# Binder substitutions at the surface of SdhE

The target is FAD assembly factor SdhE from Piscirickettsiaceae.

Target sequence: MTKMQDSETQQAWLNRTLFQCKRGNLETELLLVAYAPKLLTASKQQQTLFLKLLNESDQDLFYWLLPNSLAQRPSCSWIPEEYQTLIMDIRDNYLISTR

Starting minibinder: GPPATEEERRAVGERLARRFREDLERAKERARREGRSTEEPEAVYRILIEVAERGGEFESLEALRRAVERIARELAGDRRLRAHALISAYLILQ

Backbone model:
Amino acid sequence: MTKMQDSETQQAWLNRTLFQCKRGNLETELLLVAYAPKLLTASKQQQTLFLKLLNESDQDLFYWLLPNSLAQRPSCSWIPEEYQTLIMDIRDNYLISTR
Amino acid sequence: GPPATEEERRAVGERLARRFREDLERAKERARREGRSTEEPEAVYRILIEVAERGGEFESLEALRRAVERIARELAGDRRLRAHALISAYLILQ
């Protein structure tokens, strides 16, 4: 599955996805942008889930990604179950990659 | 619970400053290996170290956010660098 079109399609996909990470809340944008390149080697299911996450509101994304300004709570319980692993991966990637 | 004493806050700040300096050196080494400039990690970590050394307002994450924002405006003025420092502070303290 290593045709030339696959390589070009992956780059086009990444470029589109990075553009879709742009938003008004810069903290959210930076977390998403740092993660997106990891999706080039991820499953189609993971890529689709990330794009679905990008359609969530900026307010929800902010509190899911950076939750702790206000209250003590169980780990991840307010994050929709489908997103819990992805959100943790985005956070972890930022700490490993951009530091 | 009872508010942290000045001595307790200073001790936390010193520990965080040491951790941030260590993280900075690792980030600089990574940037060099990847052929990237070290300017961004240096600027971000300067903000975080300054927050920690000023005794830190670490009674809550809200207090930390306000301190990072205040100091970042003093040192950098760059919205992007402030955002990186905020993200780093929030994630490290979790």

All structures and changes in binding described here are predictions rather than measurements.

## Helix 4 and its surroundings

The first variant makes the binder substitutions Arg79Tyr, His84Pro and Leu91Gln. Arg79 contacts target Gly24 and Leu26, His84 meets target Leu30 and Tyr94, and Leu91 nestles among target Leu66, Arg91, Tyr94 and Leu95. The variant ranks far lower than the starting design, which remains the incumbent, or best so far. No reliable complex emerges. Proline may disrupt helix 4, while glutamine probably suits the largely hydrophobic pocket poorly.

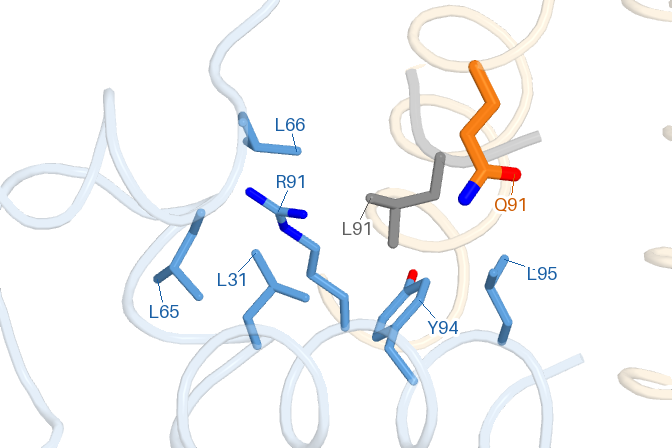
Leu91Gln near target Leu66, Tyr94 and Leu95, with the old side chain gray, the new one orange and target residues blue. These views use one predicted model apiece and draw its polar contacts as dashes; the text follows the consensus of the predictions, so the two can differ.

Next come Ala27Glu, Ile87Lys and Gln94His. Binder Ala27 touches target Arg99, Gln94 touches target Pro67, and Ile87 sits against target Glu27, Leu30, Leu31 and Tyr94. Predicted binding is greatly reduced, and the binder's placement is uncertain. Burying lysine's charge among leucines could be costly, even with a glutamate nearby.

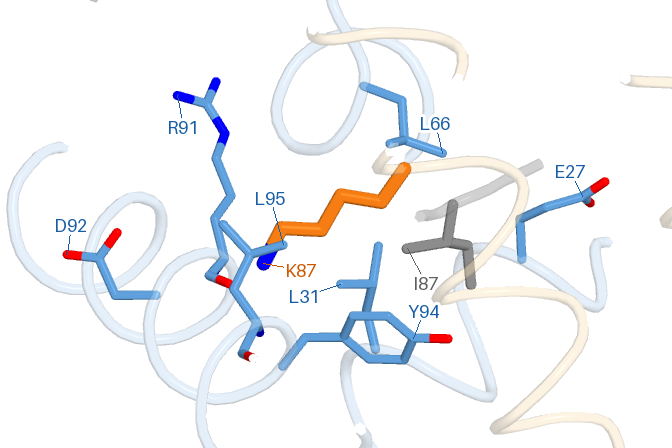
Ile87Lys beside target Glu27, Leu31 and Tyr94.

Arg65Trp, Tyr90Arg and Leu91His alter a glancing contact with target Phe62 at binder position 65, along with both aromatic and aliphatic packing against target Leu66. This variant comes out behind in the prediction. Its docking is unresolved, but the more polar residues at 90 and 91 plausibly cover that leucine less well.

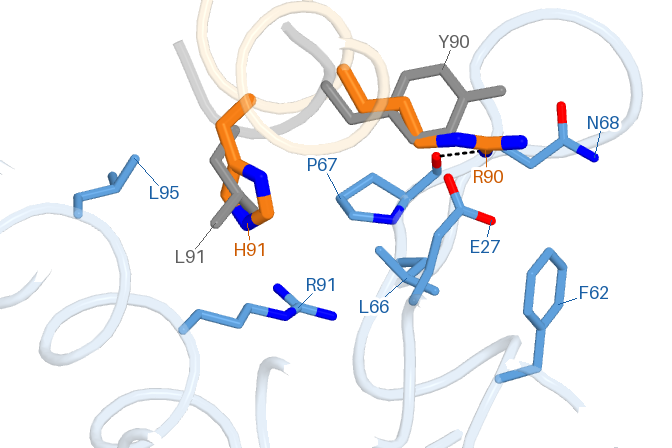
Leu91His and Tyr90Arg near target Leu66, Arg91 and Leu95.

Arg30Lys, Arg65Met and Leu91Pro revisit binder positions 65 and 91 and replace Arg30, which hydrogen-bonds to the backbone of target Arg99. Predicted affinity is much lower, with no dependable arrangement of the chains. Proline is a likely contributor, since it lacks both leucine's reach and the backbone hydrogen a helix needs.

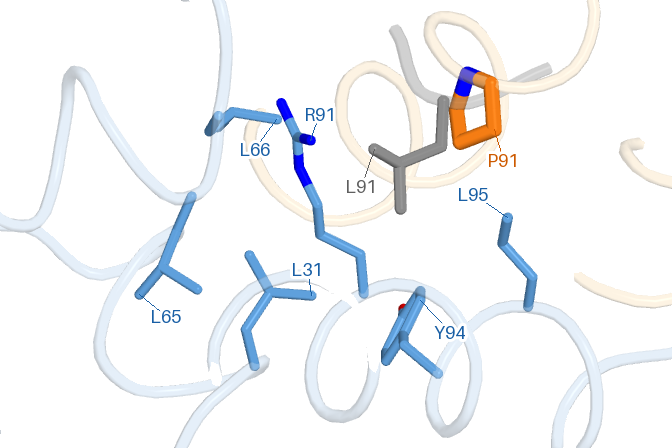
Leu91Pro amid target Leu66, Arg91, Tyr94 and Leu95.

Leu86Lys, Ile87His and Ser88Val change consecutive binder residues. Leu86 rests against target Glu27, Ile87 covers the adjoining hydrophobic patch, and Ser88 grazes target Tyr94. The combination is predicted to weaken binding sharply. The model cannot place it with confidence; histidine's flat, polar ring may be a poor substitute for branched isoleucine.

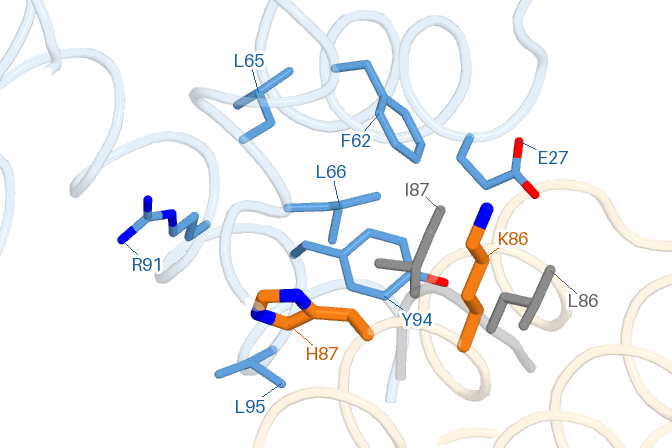
Ile87His and Leu86Lys near target Glu27, Leu66 and Tyr94.

## Behind the contact surface

Pro41Val, Val68Leu and Ala89Leu lie in binder helices 2, 3 and 4, where none of the original residues consistently touches the target. The variant ranks far higher and becomes the incumbent, carrying all three substitutions forward.

The new residues make no lasting target contact either, but the binder shifts position and its Arg19 gains a hydrogen bond to the backbone of target Leu95. Removing proline may steady helix 2, and the larger leucines may improve internal packing. Direct contacts cannot tell us which substitution matters.

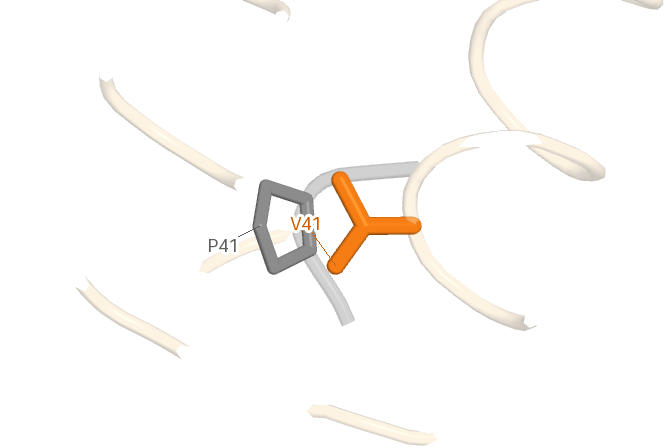
Pro41Val in the binder, with no target residue close enough to draw.

## Around target Tyr94 and Leu66

His84Tyr, Ile87Asn and Tyr90Ile act on the binding face of helix 4. In the incumbent, His84 hydrogen-bonds to target Tyr94, Ile87 occupies its original patch, and Tyr90 leans on target Leu66. Predicted binding is severely reduced, and no trustworthy geometry results. Small, polar asparagine probably leaves hydrophobic surface poorly covered.

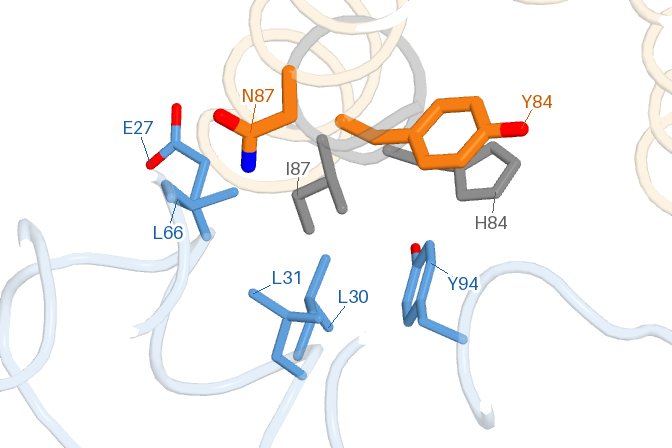
Ile87Asn and His84Tyr beside target Leu30, Leu31 and Tyr94.

Another variant combines Arg19Thr, Ile87Leu and Tyr90Trp. Binder Arg19 hydrogen-bonds to the target backbone at Tyr94 and Leu95, while Ile87 and Tyr90 pack as before. It ranks far below the incumbent. Trp90 reaches beyond target Leu66 to Pro67 and Leu70, but Thr19 has no consistent partner and Leu87 loses target Leu30. These losses may outweigh the wider aromatic contact: even an isomer of isoleucine need not fit the same space.

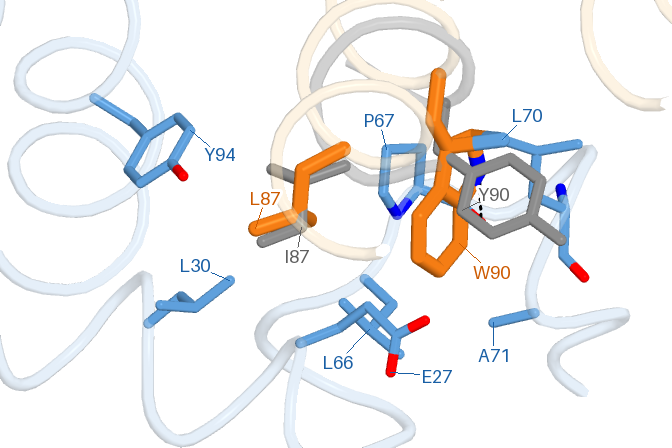
Ile87Leu and Tyr90Trp with target Leu30, Leu66, Pro67 and Leu70.

Arg65Ile, Ile87Leu and Leu91Ala replace an arginine that now brushes target Asn68, plus the isoleucine and leucine bordering target Tyr94. Predicted affinity is far lower. No convincing binding mode appears, though alanine would be expected to leave much of leucine's pocket empty.

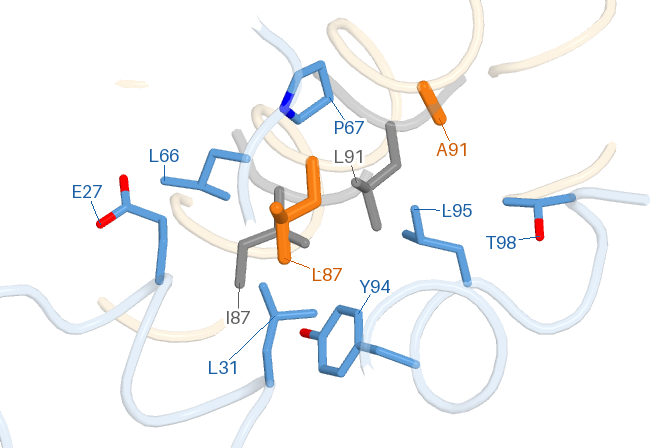
Ile87Leu and Leu91Ala near target Leu31, Leu66 and Tyr94.

Arg19Phe, His84Ser and Leu91Trp each change a partner of target Tyr94: Arg19 and His84 form hydrogen bonds, and Leu91 supplies packing. The variant comes out far behind in the prediction, with its orientation unsettled. Phenylalanine's side chain cannot donate arginine's hydrogen bonds, and tryptophan may crowd the pocket.

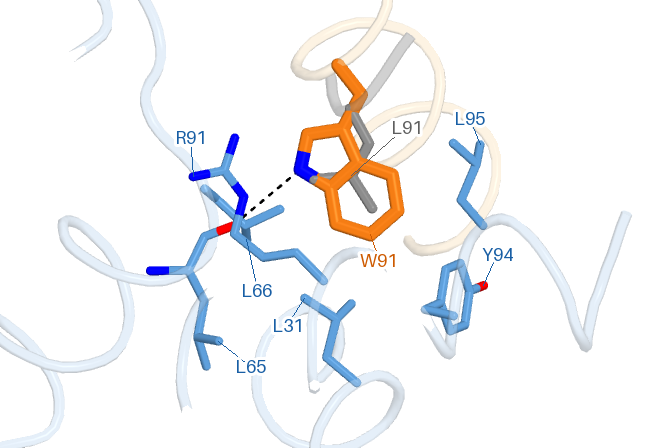
Leu91Trp among target Leu66, Arg91, Tyr94 and Leu95.

## From target Leu26 across to Leu95

With Arg19Val, Arg65Tyr and Ala83Glu, the binder changes at its link to the target Leu95 backbone, its light touch on target Asn68, and the alanine tucked against target Leu26 and Glu27. These substitutions are predicted to weaken binding greatly. The complex is too uncertain to interpret, but glutamate at 83 would add bulk and negative charge beside target Glu27.

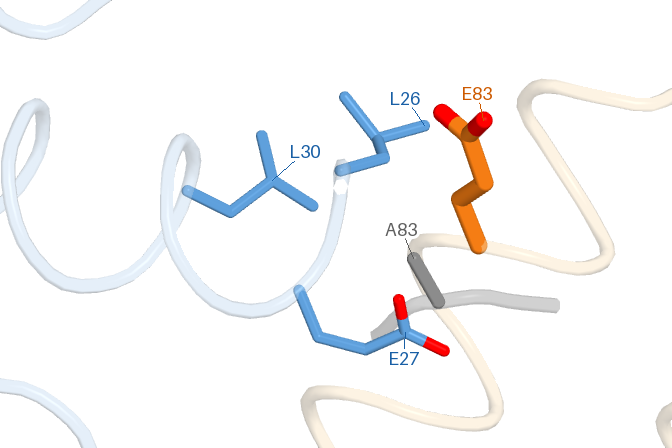
Ala83Glu facing target Leu26, Glu27 and Leu30.

Arg79Met, Tyr90Asn and Leu91Trp replace residues lying against target Leu26, Leu66 and the Leu95 pocket, respectively. The variant ranks much lower. Met79 only skims target Leu26, and although Asn90 still meets target Leu66, Trp91 loses target Leu66 and Tyr94. Binder Arg65 gains packing against target Asn68, while Arg19 loses its bond to target Leu95. Tryptophan seems unable to settle where leucine does.

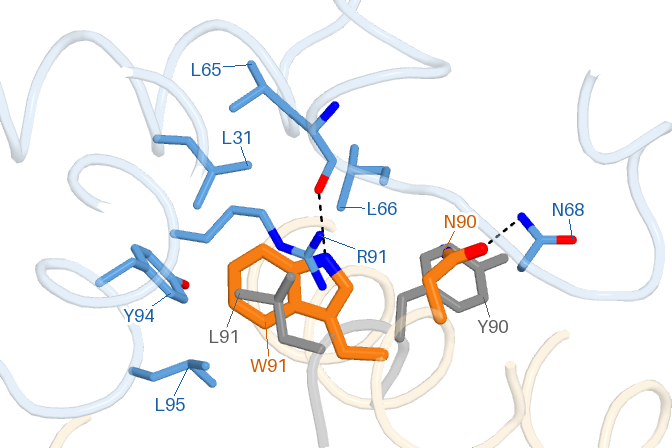
Leu91Trp and Tyr90Asn near target Leu66, Asn68, Arg91 and Leu95.

Arg26Ala and Glu62Gln alter faint contacts with target Ser97 and Leu70, while Leu91Phe changes the pocket residue. Predicted binding is markedly reduced. Phe91 keeps leucine's partners and adds target Leu31, so its contacts alone do not explain the result. Ala26 remains marginal, Gln62 loses contact, and binder Arg19's bond to target Leu95 disappears, perhaps because the larger ring changes how the binder sits.

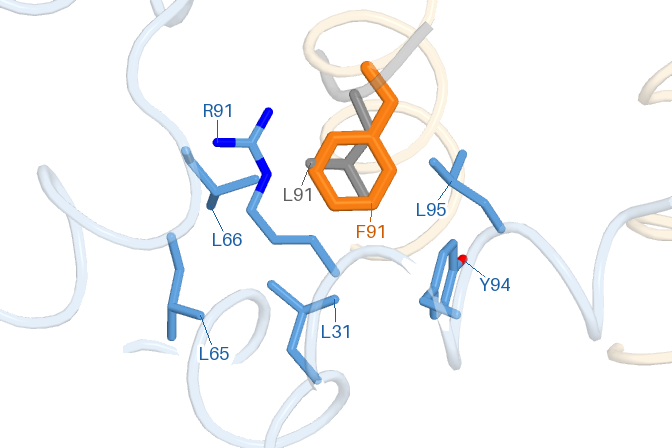
Leu91Phe beside target Leu31, Leu66, Tyr94 and Leu95.

Glu62Val, Leu91Gln and Gln94Thr change the faint contact with target Leu70, the pocket leucine, and the binder's terminal glutamine, which touches target Pro67 and hydrogen-bonds to its backbone. Predicted affinity is much lower. Gln91 bonds to the target Arg91 backbone and retains target Leu95, but loses target Leu66 and Tyr94. Thr94 merely grazes target Arg91, Val62 disengages, and binder Arg19 loses its bond to target Leu95. The new polar contact apparently cannot repay these losses.

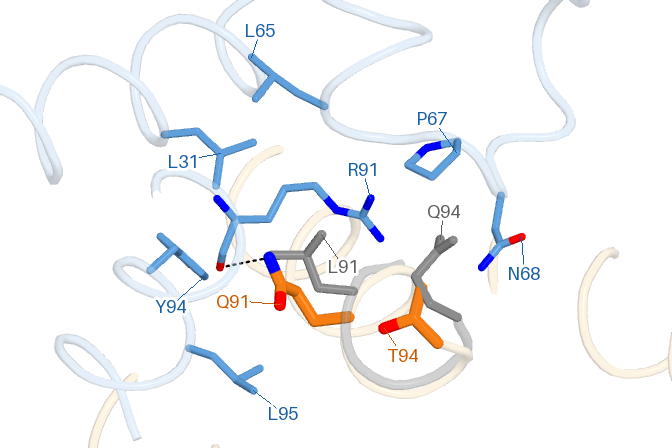
Leu91Gln and Gln94Thr with target Pro67, Arg91 and Leu95.

## The rim at target Asn68 and Leu70

Ala43Arg, Arg65Lys and Ile92Leu follow. Binder Ala43 has no regular target partner, Arg65 brushes target Asn68, and Ile92 rests on target Leu95. The variant comes out ahead in the prediction, and all three substitutions pass into the incumbent.

Lys65 hydrogen-bonds to the target backbone at Asn68 and Leu70. Binder Tyr90 gains packing against target Asn68, and Gln94 bonds to target Arg91. Arg43 stays outside the interface, while Leu92 touches target Leu95 only lightly. Lysine's amino group may suit the backbone carbonyls here, although its contribution is not isolated.

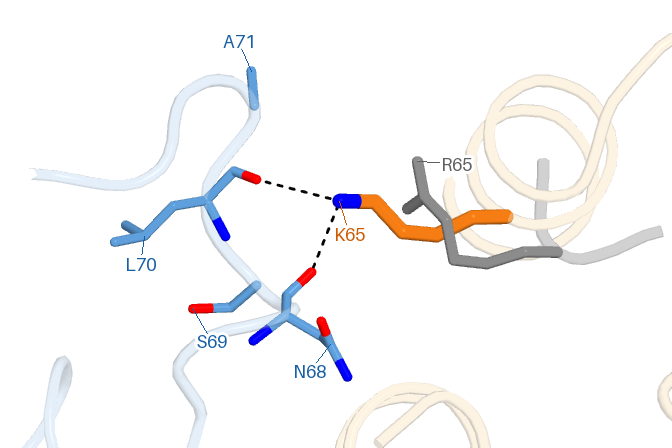
Arg65Lys alongside target Asn68, Ser69 and Leu70.

Lys65Ile, Tyr90Phe and Leu93Ala all border target Asn68. Lys65 bonds to its backbone, Leu93 grazes it, and Tyr90 bonds to it through the binder's main chain while packing against target Leu66, Asn68 and Ser69. The variant ranks lower and is not kept. Ile65 and Ala93 lose contact, and Phe90 retains only target Leu66. Binder Arg26 gains a bond to the target Leu95 backbone, and Glu29 and Arg30 meet target Thr98, but the bonds from binder Arg19 and Gln94 vanish. This rim seems to prefer polar groups.

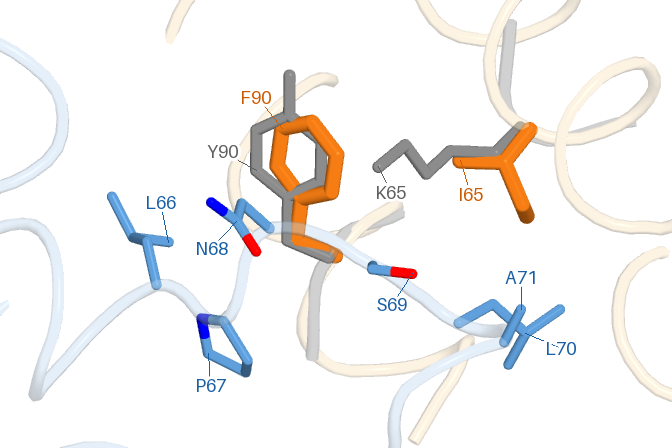
Tyr90Phe and Lys65Ile near target Leu66, Asn68, Ser69 and Leu70.

## The whole interface

The best design carries Pro41Val, Ala43Arg, Arg65Lys, Val68Leu, Ala89Leu and Ile92Leu. It ranks far higher than the start, and its interface is confidently predicted.

Final sequence: GPPATEEERRAVGERLARRFREDLERAKERARREGRSTEEVERVYRILIEVAERGGEFESLEALKRALERIARELAGDRRLRAHALISLYLLLQ

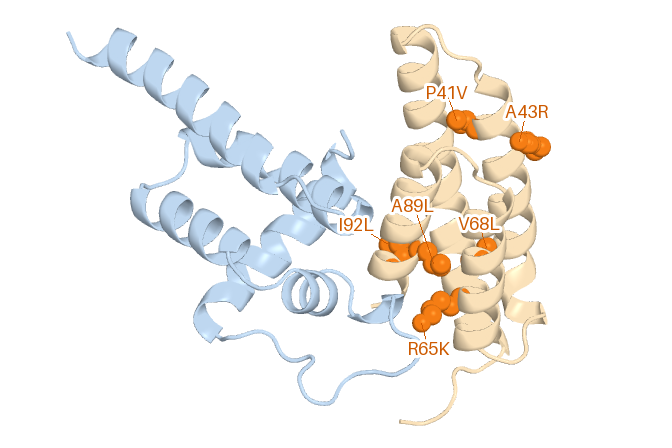
The final complex, with the target pale blue, the binder pale orange and side chains that differ from the start as orange spheres.

The predictions favor a binder helix presenting closely fitting aliphatic side chains: Ile87 against target Leu30, Leu31 and Tyr94, and Leu91 among target Leu66, Arg91, Tyr94 and Leu95. Around them they favor small Ala83, packing from Arg79 and Leu86, hydrogen-bonding His84, and Tyr90 with its ring and hydroxyl. At the edges, binder Arg19 and Lys65 offer long donors to the target backbone, and Gln94 partners target Arg91. Behind the interface, Val41, Leu68 and Leu89 are favored as a set.

They disfavor proline in helix 4, polar or charged residues at binder positions 87 and 91, changes of size or branching there, glutamate facing target Glu27, and loss of the edge hydrogen bonds. Because every variant combines substitutions, each preference at a single position remains an inference.